Nanobody variants against a HEAT repeat domain-containing protein

The target was a HEAT repeat domain-containing protein from Syntrophomonadaceae: MSKFDFIDGKIDEDQIQLWCEEFFFNMLNLLNAFFSHVDIKDAAERMSLIPFDQLVCDQLQDESEEVRAIASKRIMELAEIEISHLEAYGD

The starting nanobody, numbered sequentially rather than by an antibody scheme, was: EVQLVESGGGLVQPGGSLTLSCAASGFTFSLSIMAWYRQAPGKKRELVAYITVLGKTGYMKSVKGRFTISRDNAKNSVYLQMNSLRAEDTAVYYCAAVDLNAMQAYWGQGTLVTVSS

Structure prediction before any mutation:
Amino acid sequence: MSKFDFIDGKIDEDQIQLWCEEFFFNMLNLLNAFFSHVDIKDAAERMSLIPFDQLVCDQLQDESEEVRAIASKRIMELAEIEISHLEAYGD
Amino acid sequence: EVQLVESGGGLVQPGGSLTLSCAASGFTFSLSIMAWYRQAPGKKRELVAYITVLGKTGYMKSVKGRFTISRDNAKNSVYLQMNSLRAEDTAVYYCAAVDLNAMQAYWGQGTLVTVSS
Repeated sequence: MSKFDFIDGKIDEDQIQLWCEEFFFNMLNLLNAFFSHVDIKDAAERMSLIPFDQLVCDQLQDESEEVRAIASKRIMELAEIEISHLEAYGD
Repeated sequence: EVQLVESGGGLVQPGGSLTLSCAASGFTFSLSIMAWYRQAPGKKRELVAYITVLGKTGYMKSVKGRFTISRDNAKNSVYLQMNSLRAEDTAVYYCAAVDLNAMQAYWGQGTLVTVSS
């Protein structure tokens, strides 16, 4: 059963975006709680600790390829934003 | 039921070596970041080493070059090879997992490592 509503047979991308944000920040919270000693200077390497593409595929395995492709794109965008934030404000 | 069972702890002389093992069950081991933490008496628990889903590793500064973390997904096991042991490495060592599929963290019961003359 799909996690997302379809409107007139079309995917509601706002629902996918919300799911991606919740999933992404839950993963970041786990990372921060568990790996507080990770060197911030390597923001791309820090973000690579989480295999987002594989996790999205597993979490949305019962969804269509279109839903998974949209989610993967949105997760990658969130990761790029977080990398930029870490490089600008890195502790 | 999630289980993380550590083994391999014991008494060793300075400069010696030990291999810690952690057998995992009850969760998706291949989608988990595995880690070793340690806690010495009167001190806070600290991250010693981690190994990601894709095999990237990281170490705390004081153990880098002496300790090596590894994983075997076929055996659902993670290992810590500890070489050139020092008195300050004396601690209870805990296996830990961040289960990225279930979005949960798990802890083992710990195994004691004592480095003493």

All structures and outcomes here were computed, and none has been checked by measurement.

In the first step, Val98 to Leu in the binder's CDR3 made the modelled nanobody stickier toward the target. Valine had rested against target Leu30 and Phe34, and leucine also reached target Leu31. The longer side chain probably filled this hydrophobic patch better, although binder Asn101 lost a hydrogen bond to target Gln59. This became the running best.

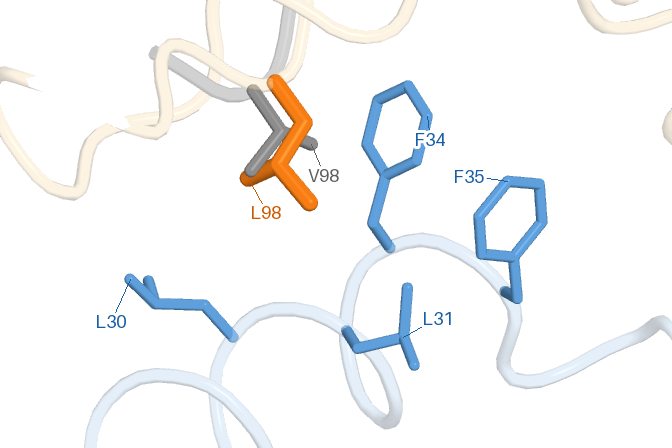
Val98 to Leu, with the old side chain gray, the new one orange, and target Leu30, Leu31, Phe34 and Phe35 blue. In every panel, a dashed line is a polar contact in that particular model; the description keeps to bonds found in a majority of the models.

What Tyr50 to Ile and Leu98 to Val did together was sharply reduce predicted binding. The model could not place this variant reliably, so its contacts were unknown. Besides undoing the previous gain, it removed a CDR2 ring that had lain against target Phe35 and Leu49.

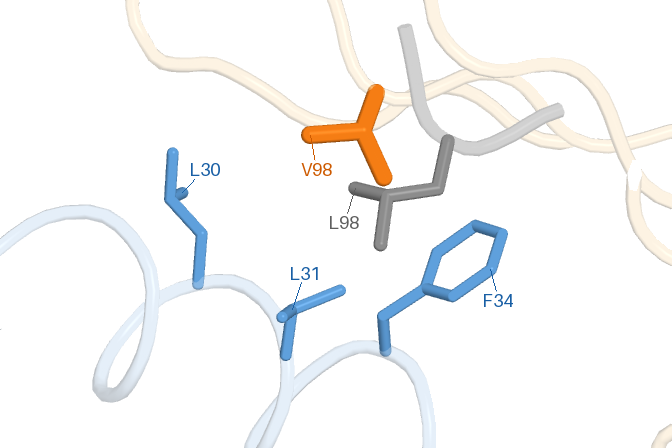
Leu98 to Val beside target Leu30, Leu31 and Phe34.

The bottom line on Met103 to Val was essentially unchanged predicted binding. Valine kept target Met27 and Leu30 within reach but lost target Phe23, suggesting that this contact mattered little. The running best retained methionine.

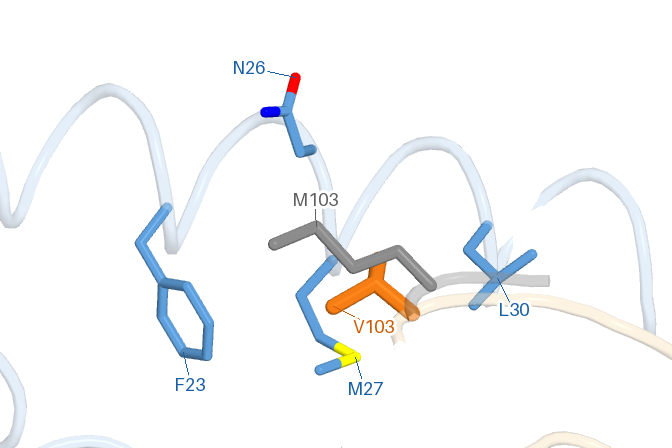
Met103 to Val beside target Phe23, Asn26, Met27 and Leu30.

Leu98 to Phe with Asn101 to Phe rendered the binder far less sticky in the model. No trustworthy complex emerged. Bulky rings may have crowded leucine's hydrophobic patch or asparagine's place beside target Gln59, but neither could be blamed alone.

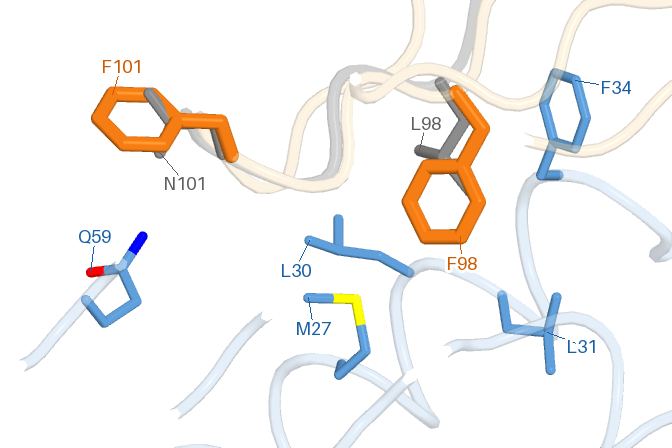
Leu98 to Phe and Asn101 to Phe near target Met27, Leu30, Leu31, Phe34 and Gln59.

What Leu54 to Ile and Asn101 to Ser did was greatly boost predicted binding, and both were carried forward. Binder residue 54 only grazed target Gln54, before and after. Serine brushed target Asp58 and Gln59, without asparagine's backbone hydrogen bond to the latter. Elsewhere, binder Tyr50 gained a hydrogen bond to target Glu45, but the contacts hardly explained so large a gain.

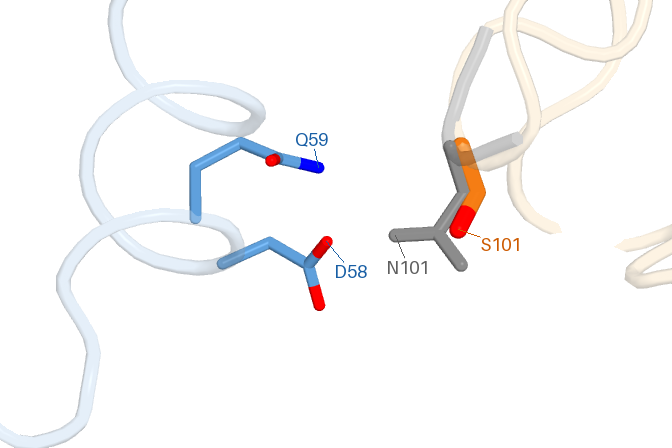
Asn101 to Ser beside target Asp58 and Gln59.

For Tyr50 to Trp with Gln104 to Met, the prediction was much poorer binding. Tyrosine had touched target Phe35, Ile40 and Leu49 and hydrogen-bonded to Glu45. Tryptophan, larger and lacking the hydroxyl, kept only Phe35. Binder residue 104 stayed at the fringe of target Leu30, so the ring swap looked the likelier cause, though it was not isolated.

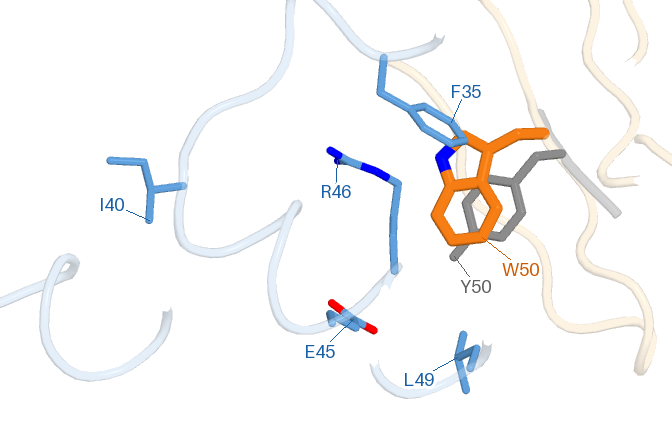
Tyr50 to Trp among target Phe35, Ile40, Glu45, Arg46 and Leu49.

Thr52 to Ser and Gly58 to Asp, both in CDR2, made the modelled binder stickier and joined the running best. Serine, like threonine, merely skimmed target Leu49, while the new aspartate sat near target Glu45, an ordinarily unfavorable pairing of like charges. Binder Leu31 gained contact with target Leu55, but nothing at the replaced positions accounted for the improvement.

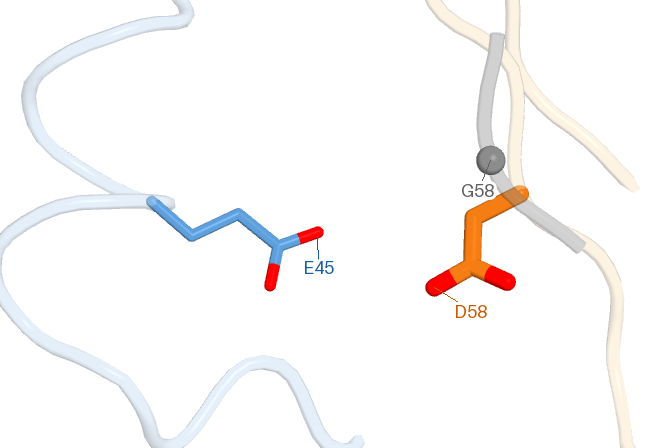
Gly58 to Asp near target Glu45.

The effect of Lys56 to Arg with Ser101 to Asn was to reduce predicted binding. Arginine gained a hydrogen bond to target Ser48. Asparagine bonded to target Gln59 but gave up the hydrogen bond that serine by now made to target Asp58. Binder Leu31 also lost touch with that aspartate, and these losses may have outweighed the gains.

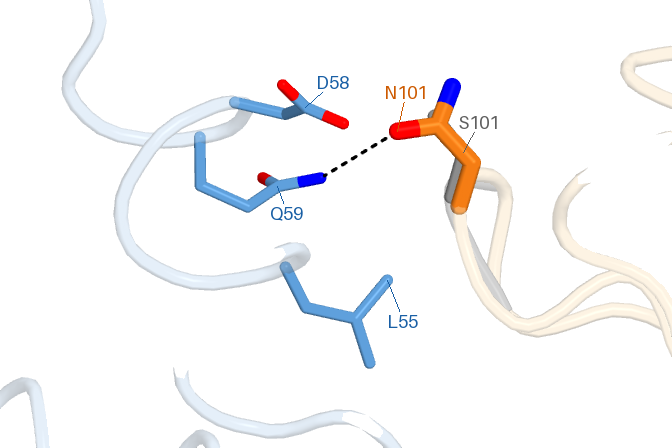
Ser101 to Asn beside target Leu55, Asp58 and Gln59.

The verdict on Leu98 to Trp was much poorer predicted binding. The indole kept target Leu30 and Phe34 but traded target Leu31 for Ala33. Binder Tyr37 lost its hydrogen bond to the backbone of target Phe34, while binder Ile33 and Ala35 came away from target Phe35 and Phe34, respectively. The ring was probably too large to fit without disturbing its neighbors.

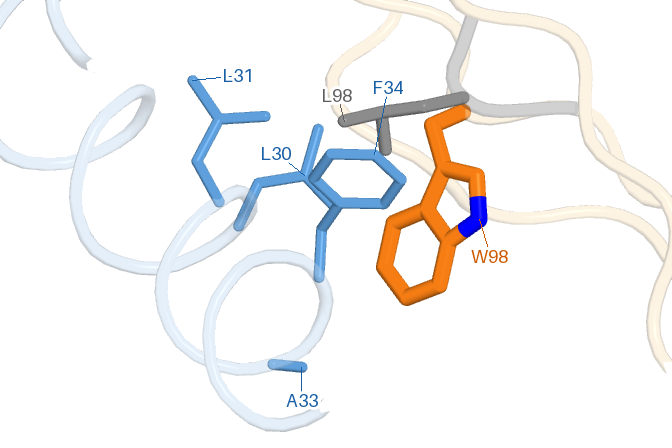
Leu98 to Trp against target Leu30, Leu31, Ala33 and Phe34.

Val53 to Gln with Ser101 to Thr left the binder less sticky in the model. Glutamine exchanged valine's nonpolar contact with target Pro51 for a hydrogen bond to the backbone of target Leu49. Threonine kept the backbone bond to target Gln59 but lost the bond to target Asp58, and binder Leu31 withdrew from target Leu55 and Asp58. Either replacement could have been responsible.

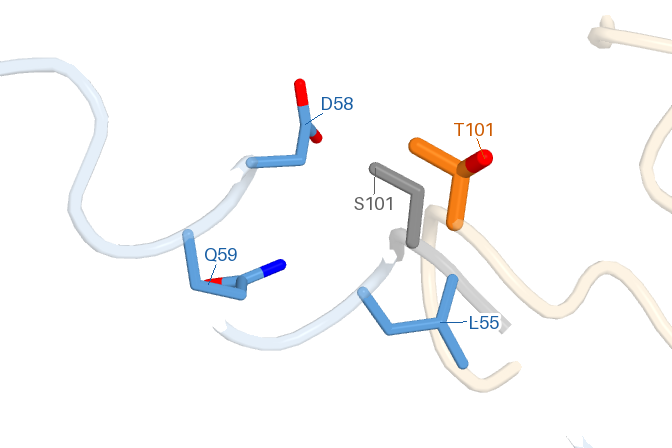
Ser101 to Thr beside target Leu55, Asp58 and Gln59.

What Leu100 to Lys and Ser101 to Pro did was cut predicted binding severely. With no dependable placement of the variant, only chemistry offered an explanation. Lysine would bring charge to where leucine had nestled among target Met27, Pro51 and Leu55, and proline lacks serine's hydroxyl and backbone NH.

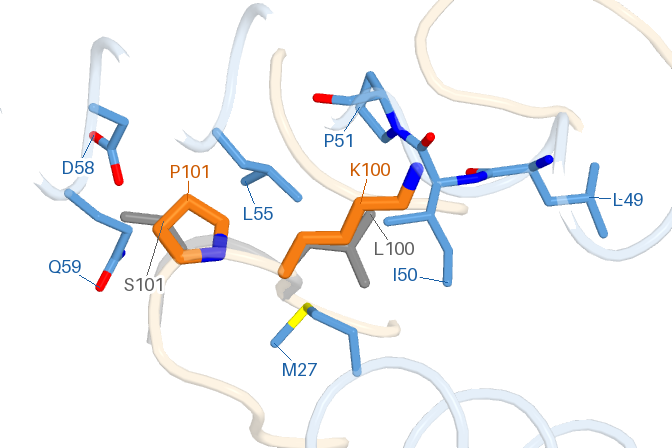
Leu100 to Lys and Ser101 to Pro, laid onto the earlier design's pose, near target Met27, Pro51, Leu55, Asp58 and Gln59.

The bottom line on Leu31 to Arg, in the binder's CDR1, was far poorer predicted binding. Leucine had lain along target Gln54, Leu55 and Asp58. Arginine instead formed a salt bridge with that aspartate, which lost its hydrogen bond to binder Ser101, and binder Ile33 left target Phe35. The charge pair apparently could not repay those losses.

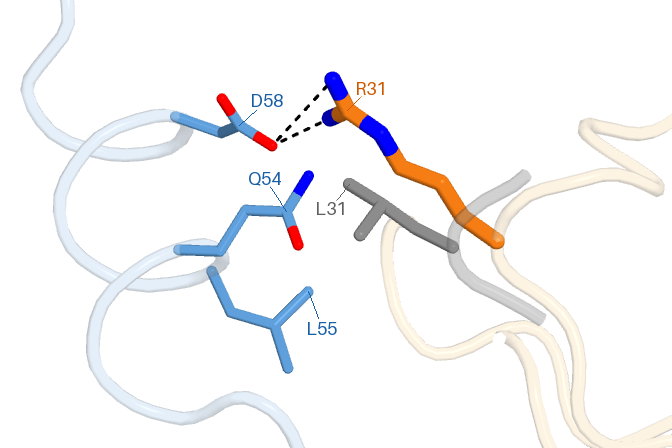
Binder Leu31 to Arg beside target Gln54, Leu55 and Asp58.

Ile33 to Leu with Leu98 to Val made the modelled binder neither noticeably more nor less sticky, and the running best stood. Valine lost target Leu31, but the new Leu33 picked it up, keeping target Phe35 and releasing Leu49. One side chain may thus have covered for the other.

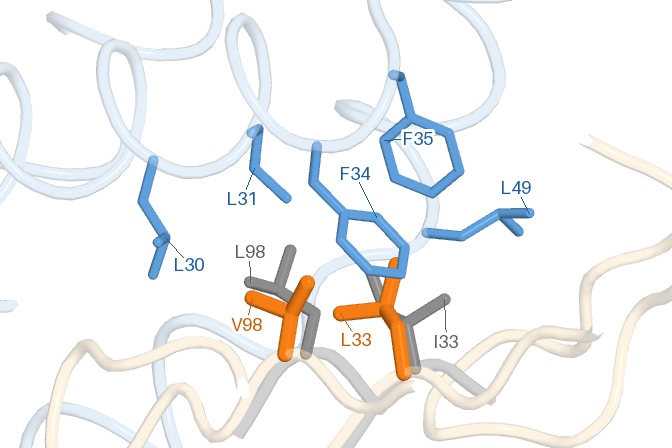
Ile33 to Leu and Leu98 to Val among target Leu30, Leu31, Phe34, Phe35 and Leu49.

The effect of Ser101 to Thr with Met103 to Ile was a large drop in predicted binding. Isoleucine added target Asn26 and Leu30 to methionine's contacts. As in the earlier threonine variant, however, the hydrogen bond to target Asp58 vanished, and binder Leu31 parted from target Leu55 and Asp58. Extra packing at 103 seemingly offered no compensation.

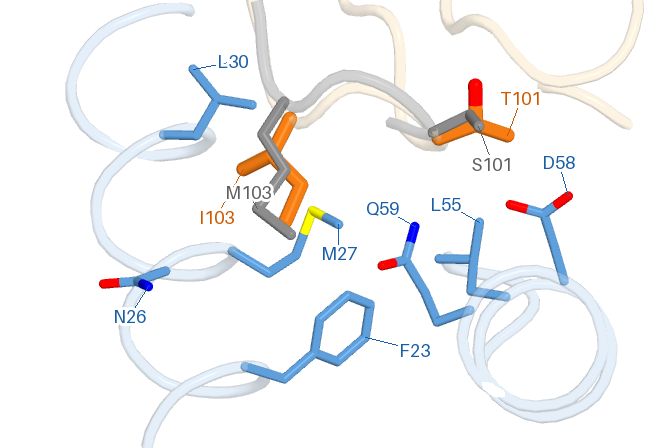
Ser101 to Thr and Met103 to Ile near target Phe23, Asn26, Met27, Leu30, Asp58 and Gln59.

For Met103 to Gly with Ala105 to Lys, predicted binding was about the same, and neither was kept. Glycine gave up target Phe23 and Met27, again suggesting that methionine was dispensable. Lysine preserved alanine's contact with target Phe34, presumably through its aliphatic stem.

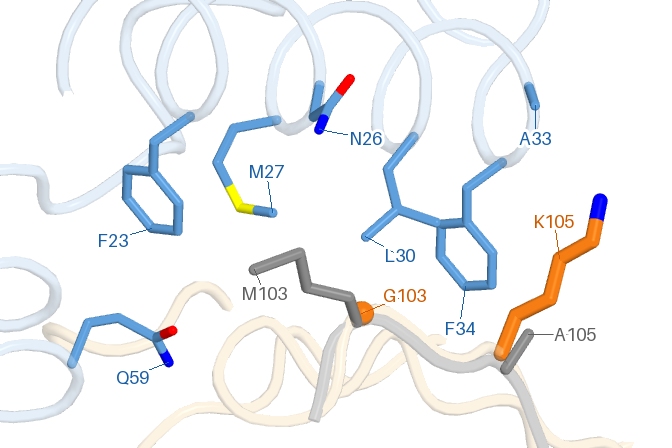
Met103 to Gly and Ala105 to Lys near target Phe23, Met27, Leu30 and Phe34.

Tyr50 to His with Ser52 to Tyr left the modelled binder about as sticky as the running best, which stayed in place. Histidine held target Phe35 but lost Ile40 and Leu49, while the new tyrosine leaned on target Arg46 and Leu49. The added ring may have made up for the smaller one.

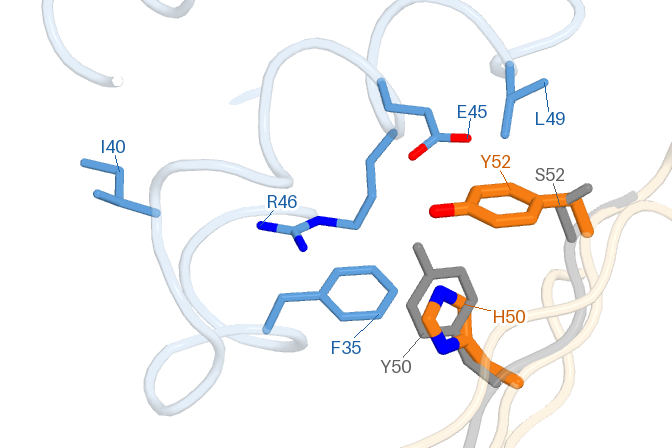
Tyr50 to His and Ser52 to Tyr among target Phe35, Ile40, Glu45, Arg46 and Leu49.

What Gln104 to Leu did was reduce predicted binding. Both side chains scarcely reached target Leu30, so the added hydrophobic surface found little to cover. The cost may have been indirect, since binder Leu31 lost target Asp58 and binder Ile33 lost target Phe35, even as CDR2 gained contact with target Leu49.

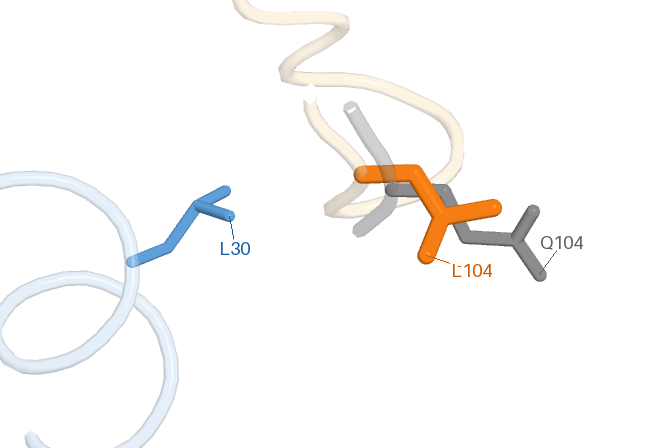
Gln104 to Leu beside target Leu30.

The best design overall came from the seventh step and carried Thr52 to Ser, Leu54 to Ile, Gly58 to Asp, Val98 to Leu and Asn101 to Ser. It was predicted to bind far better than the start, with a confidently modelled interface. Its sequence was: EVQLVESGGGLVQPGGSLTLSCAASGFTFSLSIMAWYRQAPGKKRELVAYISVIGKTDYMKSVKGRFTISRDNAKNSVYLQMNSLRAEDTAVYYCAALDLSAMQAYWGQGTLVTVSS

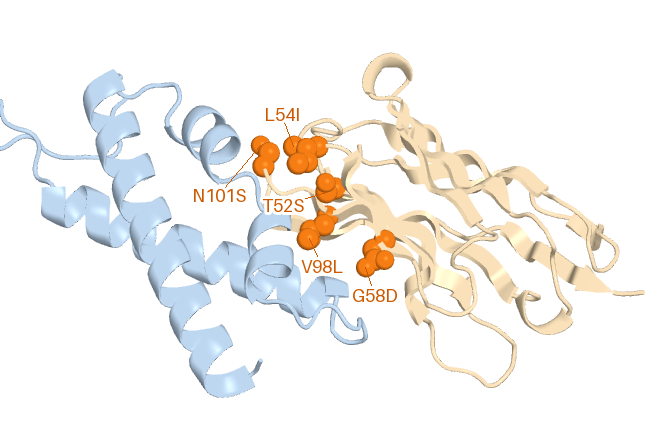
The final complex, with the target pale blue, the binder pale orange and side chains that differ from the start as orange spheres.

The predictions favored closely fitted hydrophobic cover for target Leu30, Leu31, Phe34 and Phe35. On the binder, that meant leucine at 98, supported by an aliphatic residue at 33 and by Tyr37 bonding to the target backbone. Binder Tyr50 suited target Phe35, Ile40 and Leu49, though histidine served when paired with Tyr52. Around target Pro51 and Leu55, the favored binder residues were the nonpolar Leu31, Val53 and Leu100, with a small polar Ser101 bonding to target Asp58 and Gln59. Binder position 103 tolerated smaller residues.

The predictions argued against tryptophan at binder position 98, arginine at 31 and leucine at 104. Less certainly, because they came in pairs, they disfavored isoleucine or tryptophan at 50, glutamine at 53, phenylalanine at 98, lysine at 100 and the tested replacements of Ser101. Overall, they favored preserving snug packing over trading it for a new hydrogen bond or salt bridge.